# Substitutions in an antibody Fv against a HEPN domain-containing protein

The target is a HEPN domain-containing protein from Prevotellaceae: MGLTNDERSSLVELRLEKAKRFIAEAEQMLSMGLWDLAANRFYYSCFHAAQALLIHYGLSAHTHAGTLGVFGMNFVKTGKIDKELGAFFSRMEQLRMKADYNCEYDVSNSDVENMLQPAHDFLNSIIKLIKEKQ

The starting Fv, with VH and VL each numbered sequentially, is: VH: EVQLVQSGAEVKKPGSSVKVSCKASGGIFSKLIISWVRQAPGQGLEWMGVIFPALGGTDYAQKFQGRVTITADESTSTAYMELSSLRSEDTAVYYCARYGGFNLPDPGIYWGQGTLVTVSS VL: NFMLTQPHSVSESPGKTVTISCTRSSGDIGRDNVQWYQQRPGSAPTTVIYRNSKRQSGVPDRFSGSIDSSSNSASLTISGLKTEDEADYYCQSTHRIKVLVVFGGGTKLTVL

Folding the sequences together gives this model.
């Protein structure tokens, strides 16, 4: 069962808004030194942005790994999204997965600080791509 | 220039509530973090809780869970801390403190002037 | 959860150097940020050091902060000690996994 254009557009906007809110919260968490929480929020920003792009193109995935795979095949491998940003998304998912298992992130404070710019770049690249006509 | 201005001193009876305000100027309020800390006479600093305006989340110290409510009004750049069921041991100076954004011009931590709350019959 | 332990008091003469310690009971202090606050009698706290070693705007460079992971401690060092440095000093840190703000018990600095 396919989505109407209005339903699709509404879902895309919801996912993009979540992605923006997760980045904003991650920045606040950096300022308090809540490093693991910030890293978590950076990943979920990327996840929601990727889901928005999938929905926009009529694609779907129901798991973290599935989202990464569908995103990689359709947007990174094709050159629609920069390969360095694709690698960033993959690394963020790996960190989240290991943290869920180990109950902490295996990153330095400096590593988390360095997630800020790529998280913004990832979201902005997806927003730009969605604004282009299909 | 960052400034935090708190409401004036209050005298309260046991069992009542107090609501202290903290107006933040200088910066983007939605990007600030407002923490509340109190200090009883002759005692150290005691954390009460924090508000994260971006998603509207709050976290409270376990000691105050159920008695403290922290809110924010973005339109007035003001955070509030309400403490209910006041007791004499709640007599203290209440401070707000703001953490700046990581990449904002004022990354440090700034304190309000404090609000004395006295709980007595 | 963790505690931060500071000496109750320290004293030193003008012109000398004093170091105030802040020892963390559990977890690696080097994985979290440490802040230092100064509080003069009757006044609100002011920030001296944030993010382990960064000076707040307007704080003289004779104030410095450091982390020693081997002793699981932070230190505030004040060189060229002045009588106006006489105050209470608090360390503070945050738990990186959950939102929990912890203060040390405070150290009274006396300048003789």
């Amino acid at each position: 069962m396919g989505l109407t254009n209005d339903e699709r557009s509404s879902l895309v906007e919801l996912r993009l808004e979540k992605a923006k809110r997760f980045i904003a919260e991650a920045e606040q968490m950096l300022s308090m030194g809540l490093w693991d929480l910030a890293a978590n929020r950076f990943y979920y920003s990327c996840f929601h942005a990727a889901q928005a792009l999938l929905i926009h193109y009529g694609l779907s995935a129901h798991t973290h790994a599935g989202t990464l795979g569908v995103f990689g095949m359709n947007f990174v491998k094709t050159g629609k999204i920069d390969k360095e940003l694709g690698a960033f998304f993959s690394r963020m998912e790996q960190l989240r997965m290991k943290a869920d298992y180990n109950c902490e992130y295996d990153v330095s404070n400096s590593d988390v600080e360095n997630m800020l710019q790529p998280a913004h770049d990832f979201l902005n690249s997806i927003i730009k791509l969605i604004k282009e006509k299909q | 220039e960052v400034q935090l201005v708190q409401s004036g001193a209050e005298v309260k009876k046991p069992g009542s509530s107090v609501k202290v305000s903290c107006k933040a100027s200088g910066g983007i309020f939605s990007k600030l973090i407002i923490s509340w800390v109190r200090q009883a006479p002759g005692q150290g600093l005691e954390w009460m809780g924090v508000i994260f305006p971006a998603l509207g989340g709050t976290d409270y110290a376990q000691k105050f869970q159920g008695r403290v409510t922290i809110t924010a009004d973005e339109s007035t750049s003001t955070a509030y801390m309400e403490l209910s069921s006041l007791r004499s041991e709640d007599t203290a100076v209440y401070y707000c403190a703001r953490y700046g954004g990581f990449n904002l011009p004022d990354p440090g931590i700034y304190w309000g002037q404090g609000t004395l709350v006295t709980v007595s019959s | 959860n963790f505690m931060l332990t500071q000496p109750h008091s320290v004293s030193e003469s003008p012109g000398k150097t004093v170091t105030i310690s802040c020892t963390r009971s559990s977890g690696d202090i080097g994985r979290d940020n440490v802040q230092w606050y100064q509080q003069r009698p009757g006044s609100a706290p002011t920030t001296v050091i944030y993010r382990n070693s960064k000076r707040q705007s307007g704080v003289p460079d004779r104030f410095s902060g450091s982390i020693d992971s081997s002793s699981n401690s932070a230190s505030l060092t004040i060189s060229g000690l002045k009588t106006e440095d006489e105050a209470d000093y608090y360390c503070q840190s945050t738990h990186r996994i959950k939102v929990l703000v912890v203060f040390g018990g405070g150290t009274k600095l006396t300048v003789l």

All structures and binding outcomes here are computed predictions, not laboratory measurements.

## Trial 1

The starting design, our first reference, receives tryptophan in place of VH Val50 and arginine in place of VL Thr94. Both original residues graze target Met32, and the threonine also brushes target Leu34. Predicted binding is reduced, and the variant has no reliable pose. The larger side chains may crowd this hydrophobic patch, though neither can be blamed alone.

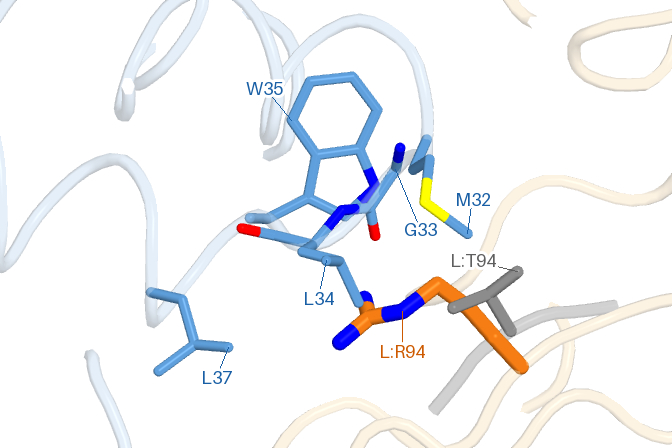
Arginine (orange) in place of VL Thr94 (gray), overlaid on the reference pose, with target Met32, Leu34 and Trp35 (blue). Only one of the repeated predictions is pictured each time, with dashes for its possible hydrogen bonds; some don't hold up in repeat predictions, and the text doesn't count them.

## Trial 2

Alanine goes in place of VL His95, a CDR-L3 residue in faint contact with target Leu34. Predicted binding is essentially unchanged, so histidine stays. Alanine skims target Gly33 and Leu34, while VL Arg96 gains a backbone hydrogen bond with target Leu37. The histidine ring appears to contribute little.

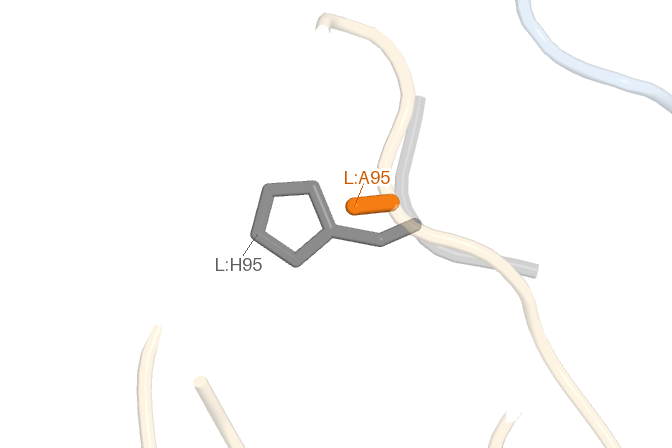
Alanine in place of VL His95, with no target residue near enough to draw.

## Trial 3

This trial puts arginine in place of VH Tyr99, which rests against target Met32 from CDR-H3. Predicted affinity decreases. The new pose is uncertain, but a charged group probably suits the nonpolar methionine less well than an aromatic ring does.

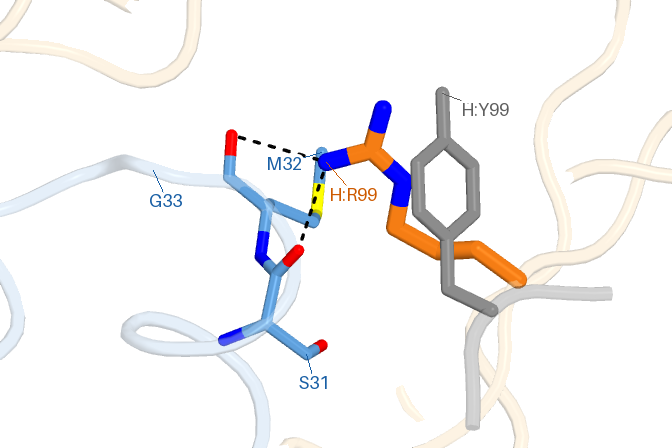
Arginine in place of VH Tyr99, with target Ser31, Met32 and Gly33.

## Trial 4

Asparagine is tried in place of VH Phe102, whose ring lies against target Leu30 and Glu113, both in helices. Predicted binding is reduced. No dependable pose emerges, though a small polar amide would plausibly cover this surface poorly.

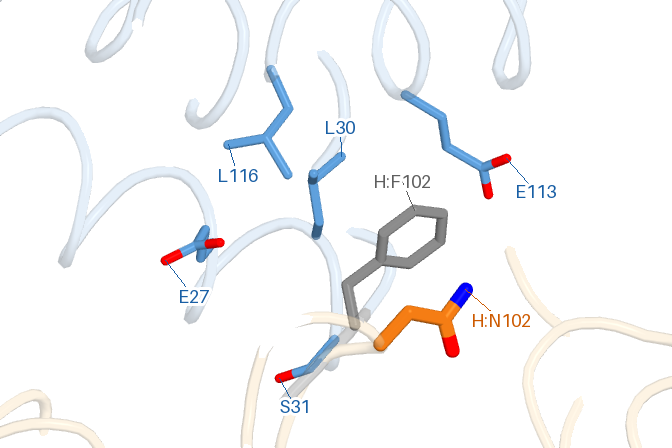
Asparagine in place of VH Phe102, with target Leu30, Glu113 and Leu116.

## Trial 5

Threonine goes in place of VH Val50, the CDR-H2 residue grazing target Met32. Predicted affinity holds about level, and valine is retained. Threonine sits more closely against that methionine, while VH Leu55 exchanges its contact with target Arg21 for target Gln28. Threonine's valine-like shape probably explains the tolerance.

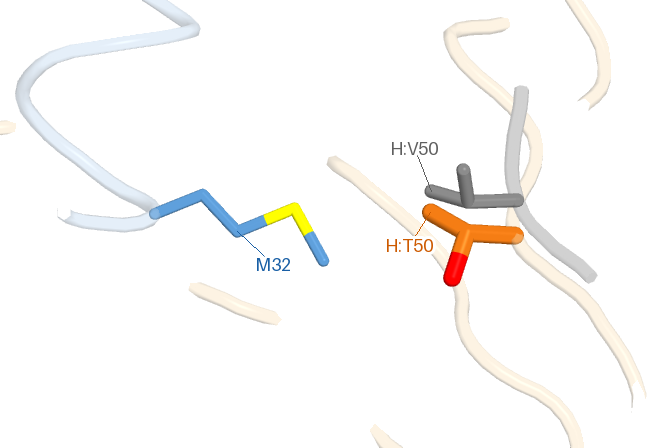
Threonine in place of VH Val50, with target Met32.

## Trial 6

Tyrosine in place of VH Val50, beside target Met32, accompanies histidine in place of VL Arg96. The arginine lies against target Trp35 and Asp36, forms a salt bridge and a backbone hydrogen bond with that aspartate, and hydrogen-bonds to target Asn109. Predicted affinity decreases, and the variant cannot be placed confidently. A shorter, mostly neutral histidine may lose this network, but the tyrosine's bulk could also contribute.

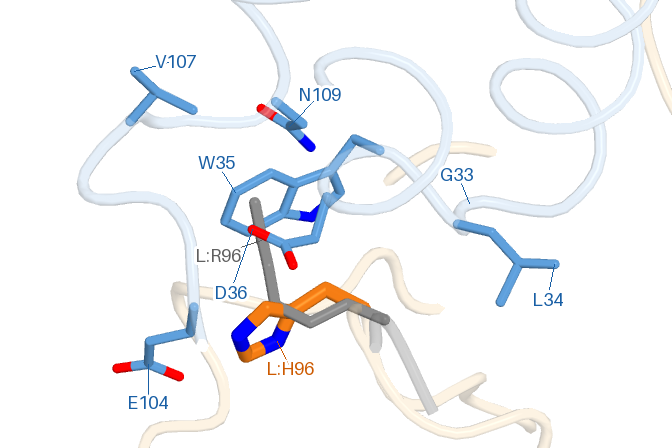
Histidine in place of VL Arg96, with target Trp35, Asp36 and Asn109.

## Trial 7

In CDR-H2, phenylalanine goes in place of VH Leu55, which contacts target Arg21 and Glu25. Predicted binding is improved, making this the reference. The ring keeps only the glutamate contact, perhaps fitting well along its methylene groups. Elsewhere, target Ser31 gains contact with VH Phe102 but loses its hydrogen bond to the VH Gly100 backbone, and VL Arg96 adds a backbone bond with target Leu37.

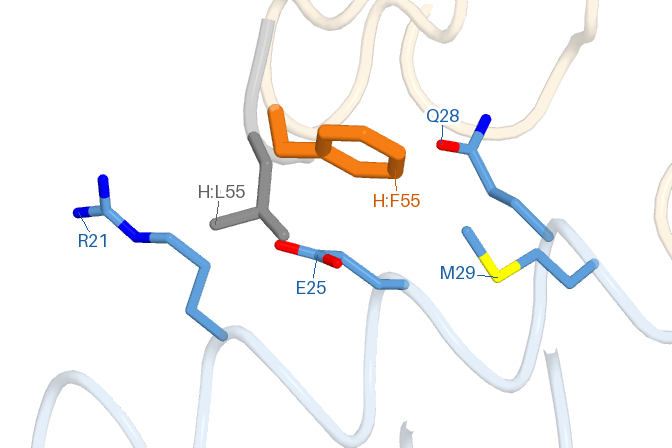
Phenylalanine in place of VH Leu55, with target Arg21, Glu25 and Gln28.

## Trial 8

Leucine is tried in place of VL Arg96, which engages target Trp35, Asp36, Leu37 and Asn109. Predicted affinity decreases sharply, with no trustworthy pose. Leucine offers hydrophobic surface but neither charge nor side-chain hydrogen bonds, suggesting that arginine's polar tip matters.

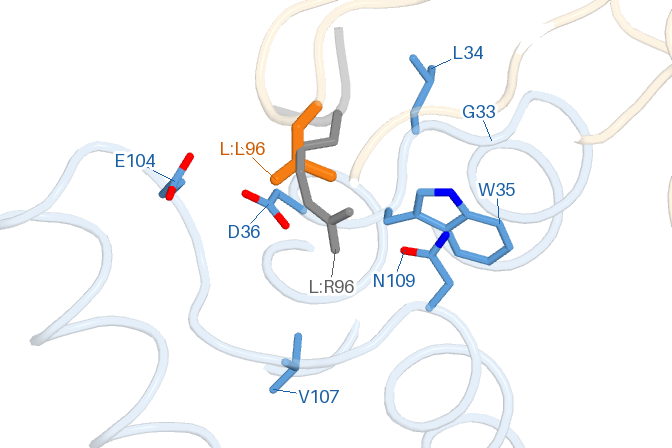
Leucine in place of VL Arg96, overlaid on the reference pose, with target Trp35, Asp36 and Asn109.

## Trial 9

Alanine goes in place of VL Arg96, the salt-bridge partner of target Asp36. Predicted binding is reduced, and the pose is again unresolved. Losing the charged tip could explain both this result and leucine's. Leucine's larger penalty might reflect an awkward fit of its branched side chain.

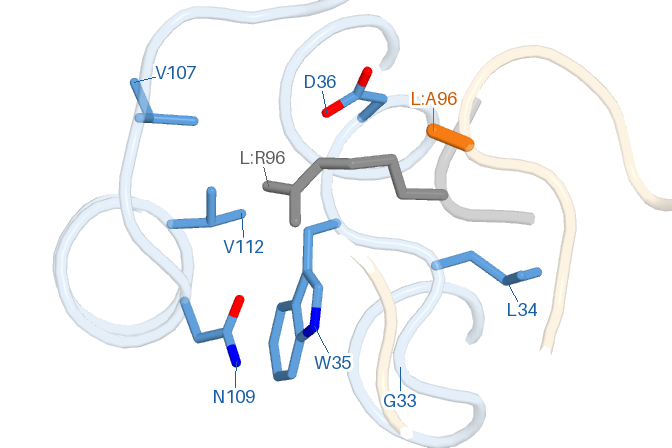
Alanine in place of VL Arg96, with target Trp35, Asp36 and Asn109.

## Trial 10

This trial combines leucine in place of VH Phe52 with tyrosine in place of VL Arg31. The phenylalanine leans on target Gln28 and Met32; the arginine forms a salt bridge with target Glu104 and hydrogen-bonds to the target Tyr105 backbone. Predicted binding is greatly reduced, and the new contacts cannot be read reliably. Lost aromatic packing, lost charge pairing or both may be responsible.

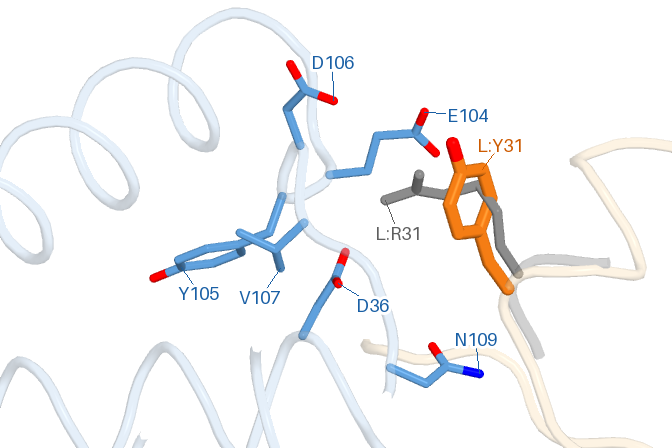
Tyrosine in place of VL Arg31, overlaid on the reference pose, with target Glu104 and Tyr105.

## Trial 11

Leucine goes in place of VH Pro53, which only just reaches target Gln28. Predicted affinity increases greatly, and the substitution is carried forward. The backbones of VH Leu53, Ala54 and Lys31 now hydrogen-bond to that glutamine, while VH Ser30 lets go. VH Gly100 regains its bond to target Ser31, and VL Thr94 loses packing against target Leu34. Proline restricts the backbone, so replacing it may let CDR-H2 settle around the glutamine.

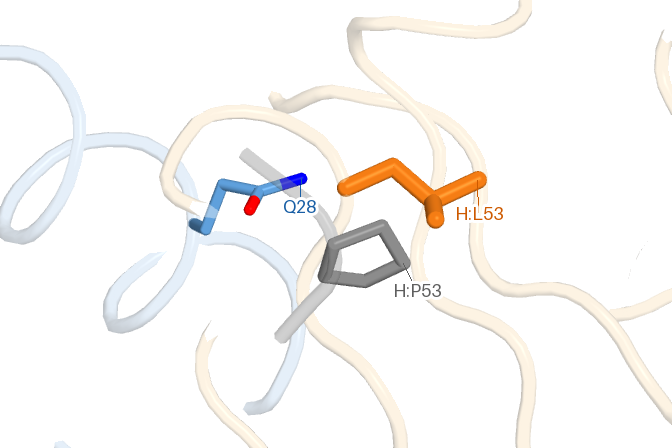
Leucine in place of VH Pro53, with target Gln28.

## Trial 12

Serine is tried in place of VL Ile97, which sits against target Asp36. Predicted binding is improved, and the variant becomes the reference. Serine hydrogen-bonds to the aspartate; a hydroxyl is probably a better neighbour for a carboxylate than a hydrocarbon is.

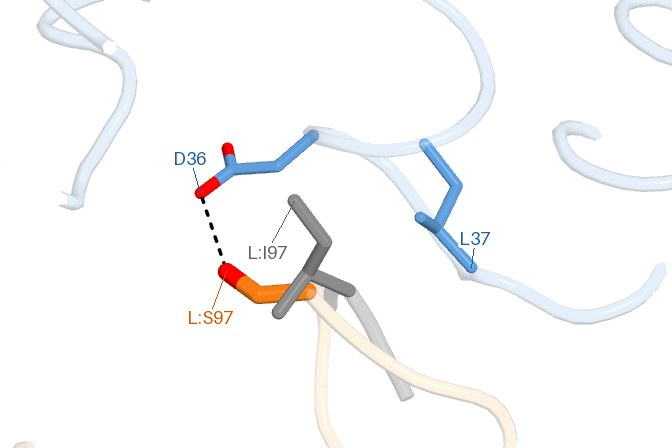
Serine in place of VL Ile97, with target Asp36 and Leu37.

## Trial 13

Valine in place of VH Ile33 comes with proline in place of VH Gly101. The isoleucine contacts target Gln28 and Met32, while the glycine brushes target Ser31. Predicted affinity increases, so both substitutions join the reference.

Valine keeps only the glutamine contact, and proline still just skims the serine. Meanwhile, VH Tyr99 meets target Ser31, VL Val99 meets target Met32, and VL Arg96 hydrogen-bonds to the target Val107 backbone. Proline may stiffen CDR-H3, or the smaller valine may allow closer seating; their effects cannot be separated.

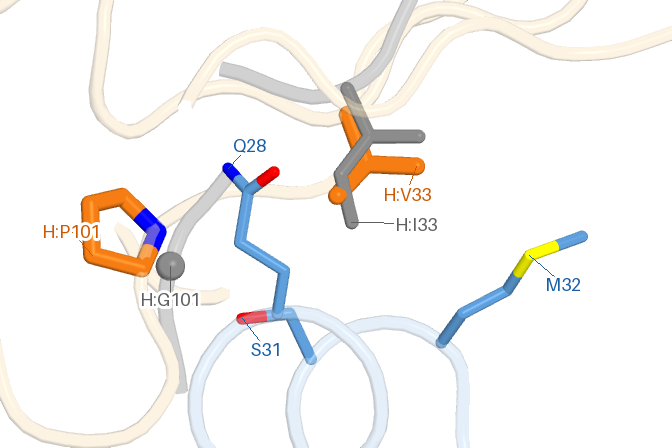
Valine in place of VH Ile33 and proline in place of VH Gly101, with target Gln28, Ser31 and Met32.

## Trial 14

Aspartate goes in place of VL Asn33, a CDR-L1 residue resting on target Trp35. Predicted binding is about the same, and asparagine stays. Aspartate keeps the contact and adds hydrogen bonds to target Trp35 and Asn109. The cost of stripping water from its charge may offset them.

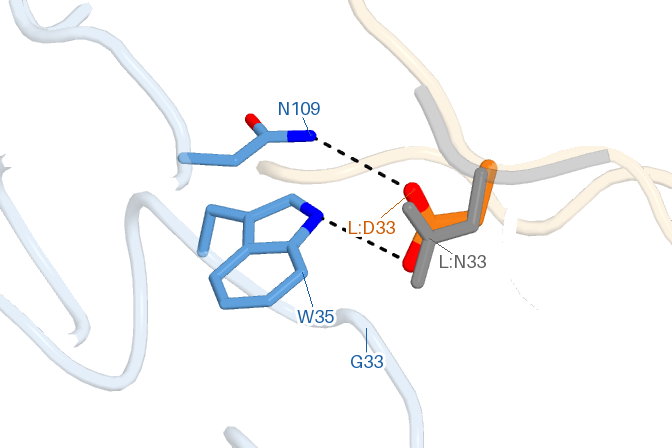
Aspartate in place of VL Asn33, with target Trp35 and Asn109.

## Trial 15

Phenylalanine is tried in place of VL Arg31, which hydrogen-bonds to the target Tyr105 backbone. Predicted affinity decreases. That bond disappears, as does the one between VL Arg96 and target Asn109, although the new residue's backbone bonds to target Trp35. These polar target residues seem to favor a side chain that donates hydrogen bonds.

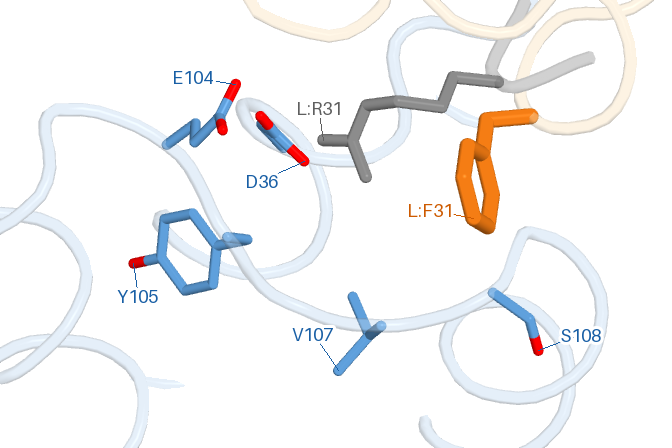
Phenylalanine in place of VL Arg31, with target Glu104, Tyr105 and Val107.

## Trial 16

Tyrosine goes in place of VH Phe102, which covers target Leu30 and Glu113 and bonds through its backbone to target Ser31. Predicted binding is effectively unchanged, so the reference stands. Tyrosine preserves these contacts, presses against the serine and hydrogen-bonds to the glutamate. Given asparagine's earlier result, the ring is probably what counts.

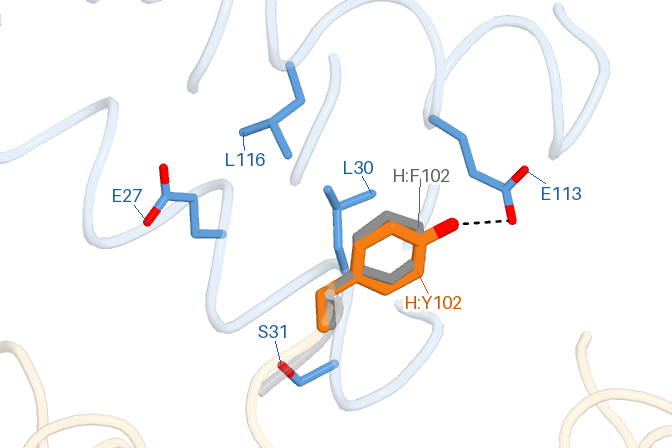
Tyrosine in place of VH Phe102, with target Leu30, Ser31 and Glu113.

## What the predictions favor

The best design comes from trial 13, with predicted binding greatly improved over the start. It carries VH Val33, Leu53, Phe55 and Pro101, plus VL Ser97: VH: EVQLVQSGAEVKKPGSSVKVSCKASGGIFSKLVISWVRQAPGQGLEWMGVIFLAFGGTDYAQKFQGRVTITADESTSTAYMELSSLRSEDTAVYYCARYGPFNLPDPGIYWGQGTLVTVSS VL: NFMLTQPHSVSESPGKTVTISCTRSSGDIGRDNVQWYQQRPGSAPTTVIYRNSKRQSGVPDRFSGSIDSSSNSASLTISGLKTEDEADYYCQSTHRSKVLVVFGGGTKLTVL

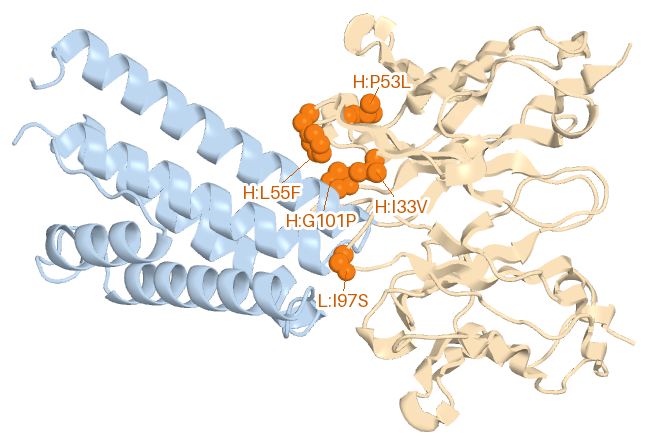
The final complex, with the target pale blue, the binder pale orange and side chains that differ from the start as orange spheres.

Along the target helix bearing Glu25, Gln28 and Met32, the predictions favor aromatic packing and backbone hydrogen bonds. Phenylalanine is preferred to leucine at VH 55, tyrosine to arginine at VH 99, and leucine to proline at VH 53, where the backbone engages target Gln28. VH Phe52 also lines this surface, though it is never varied alone. VH 102 accepts either phenylalanine or tyrosine against target Leu30 and Glu113.

Around target Asp36, Tyr105 and Asn109, the predictions favor polar partners: arginine at VL 96 and VL 31, and serine at VL 97. They argue against nonpolar residues at those positions, against giving up the rings at VH 99 and 102 and, tentatively, against bulk at VH 50, where large residues are tried only alongside another substitution.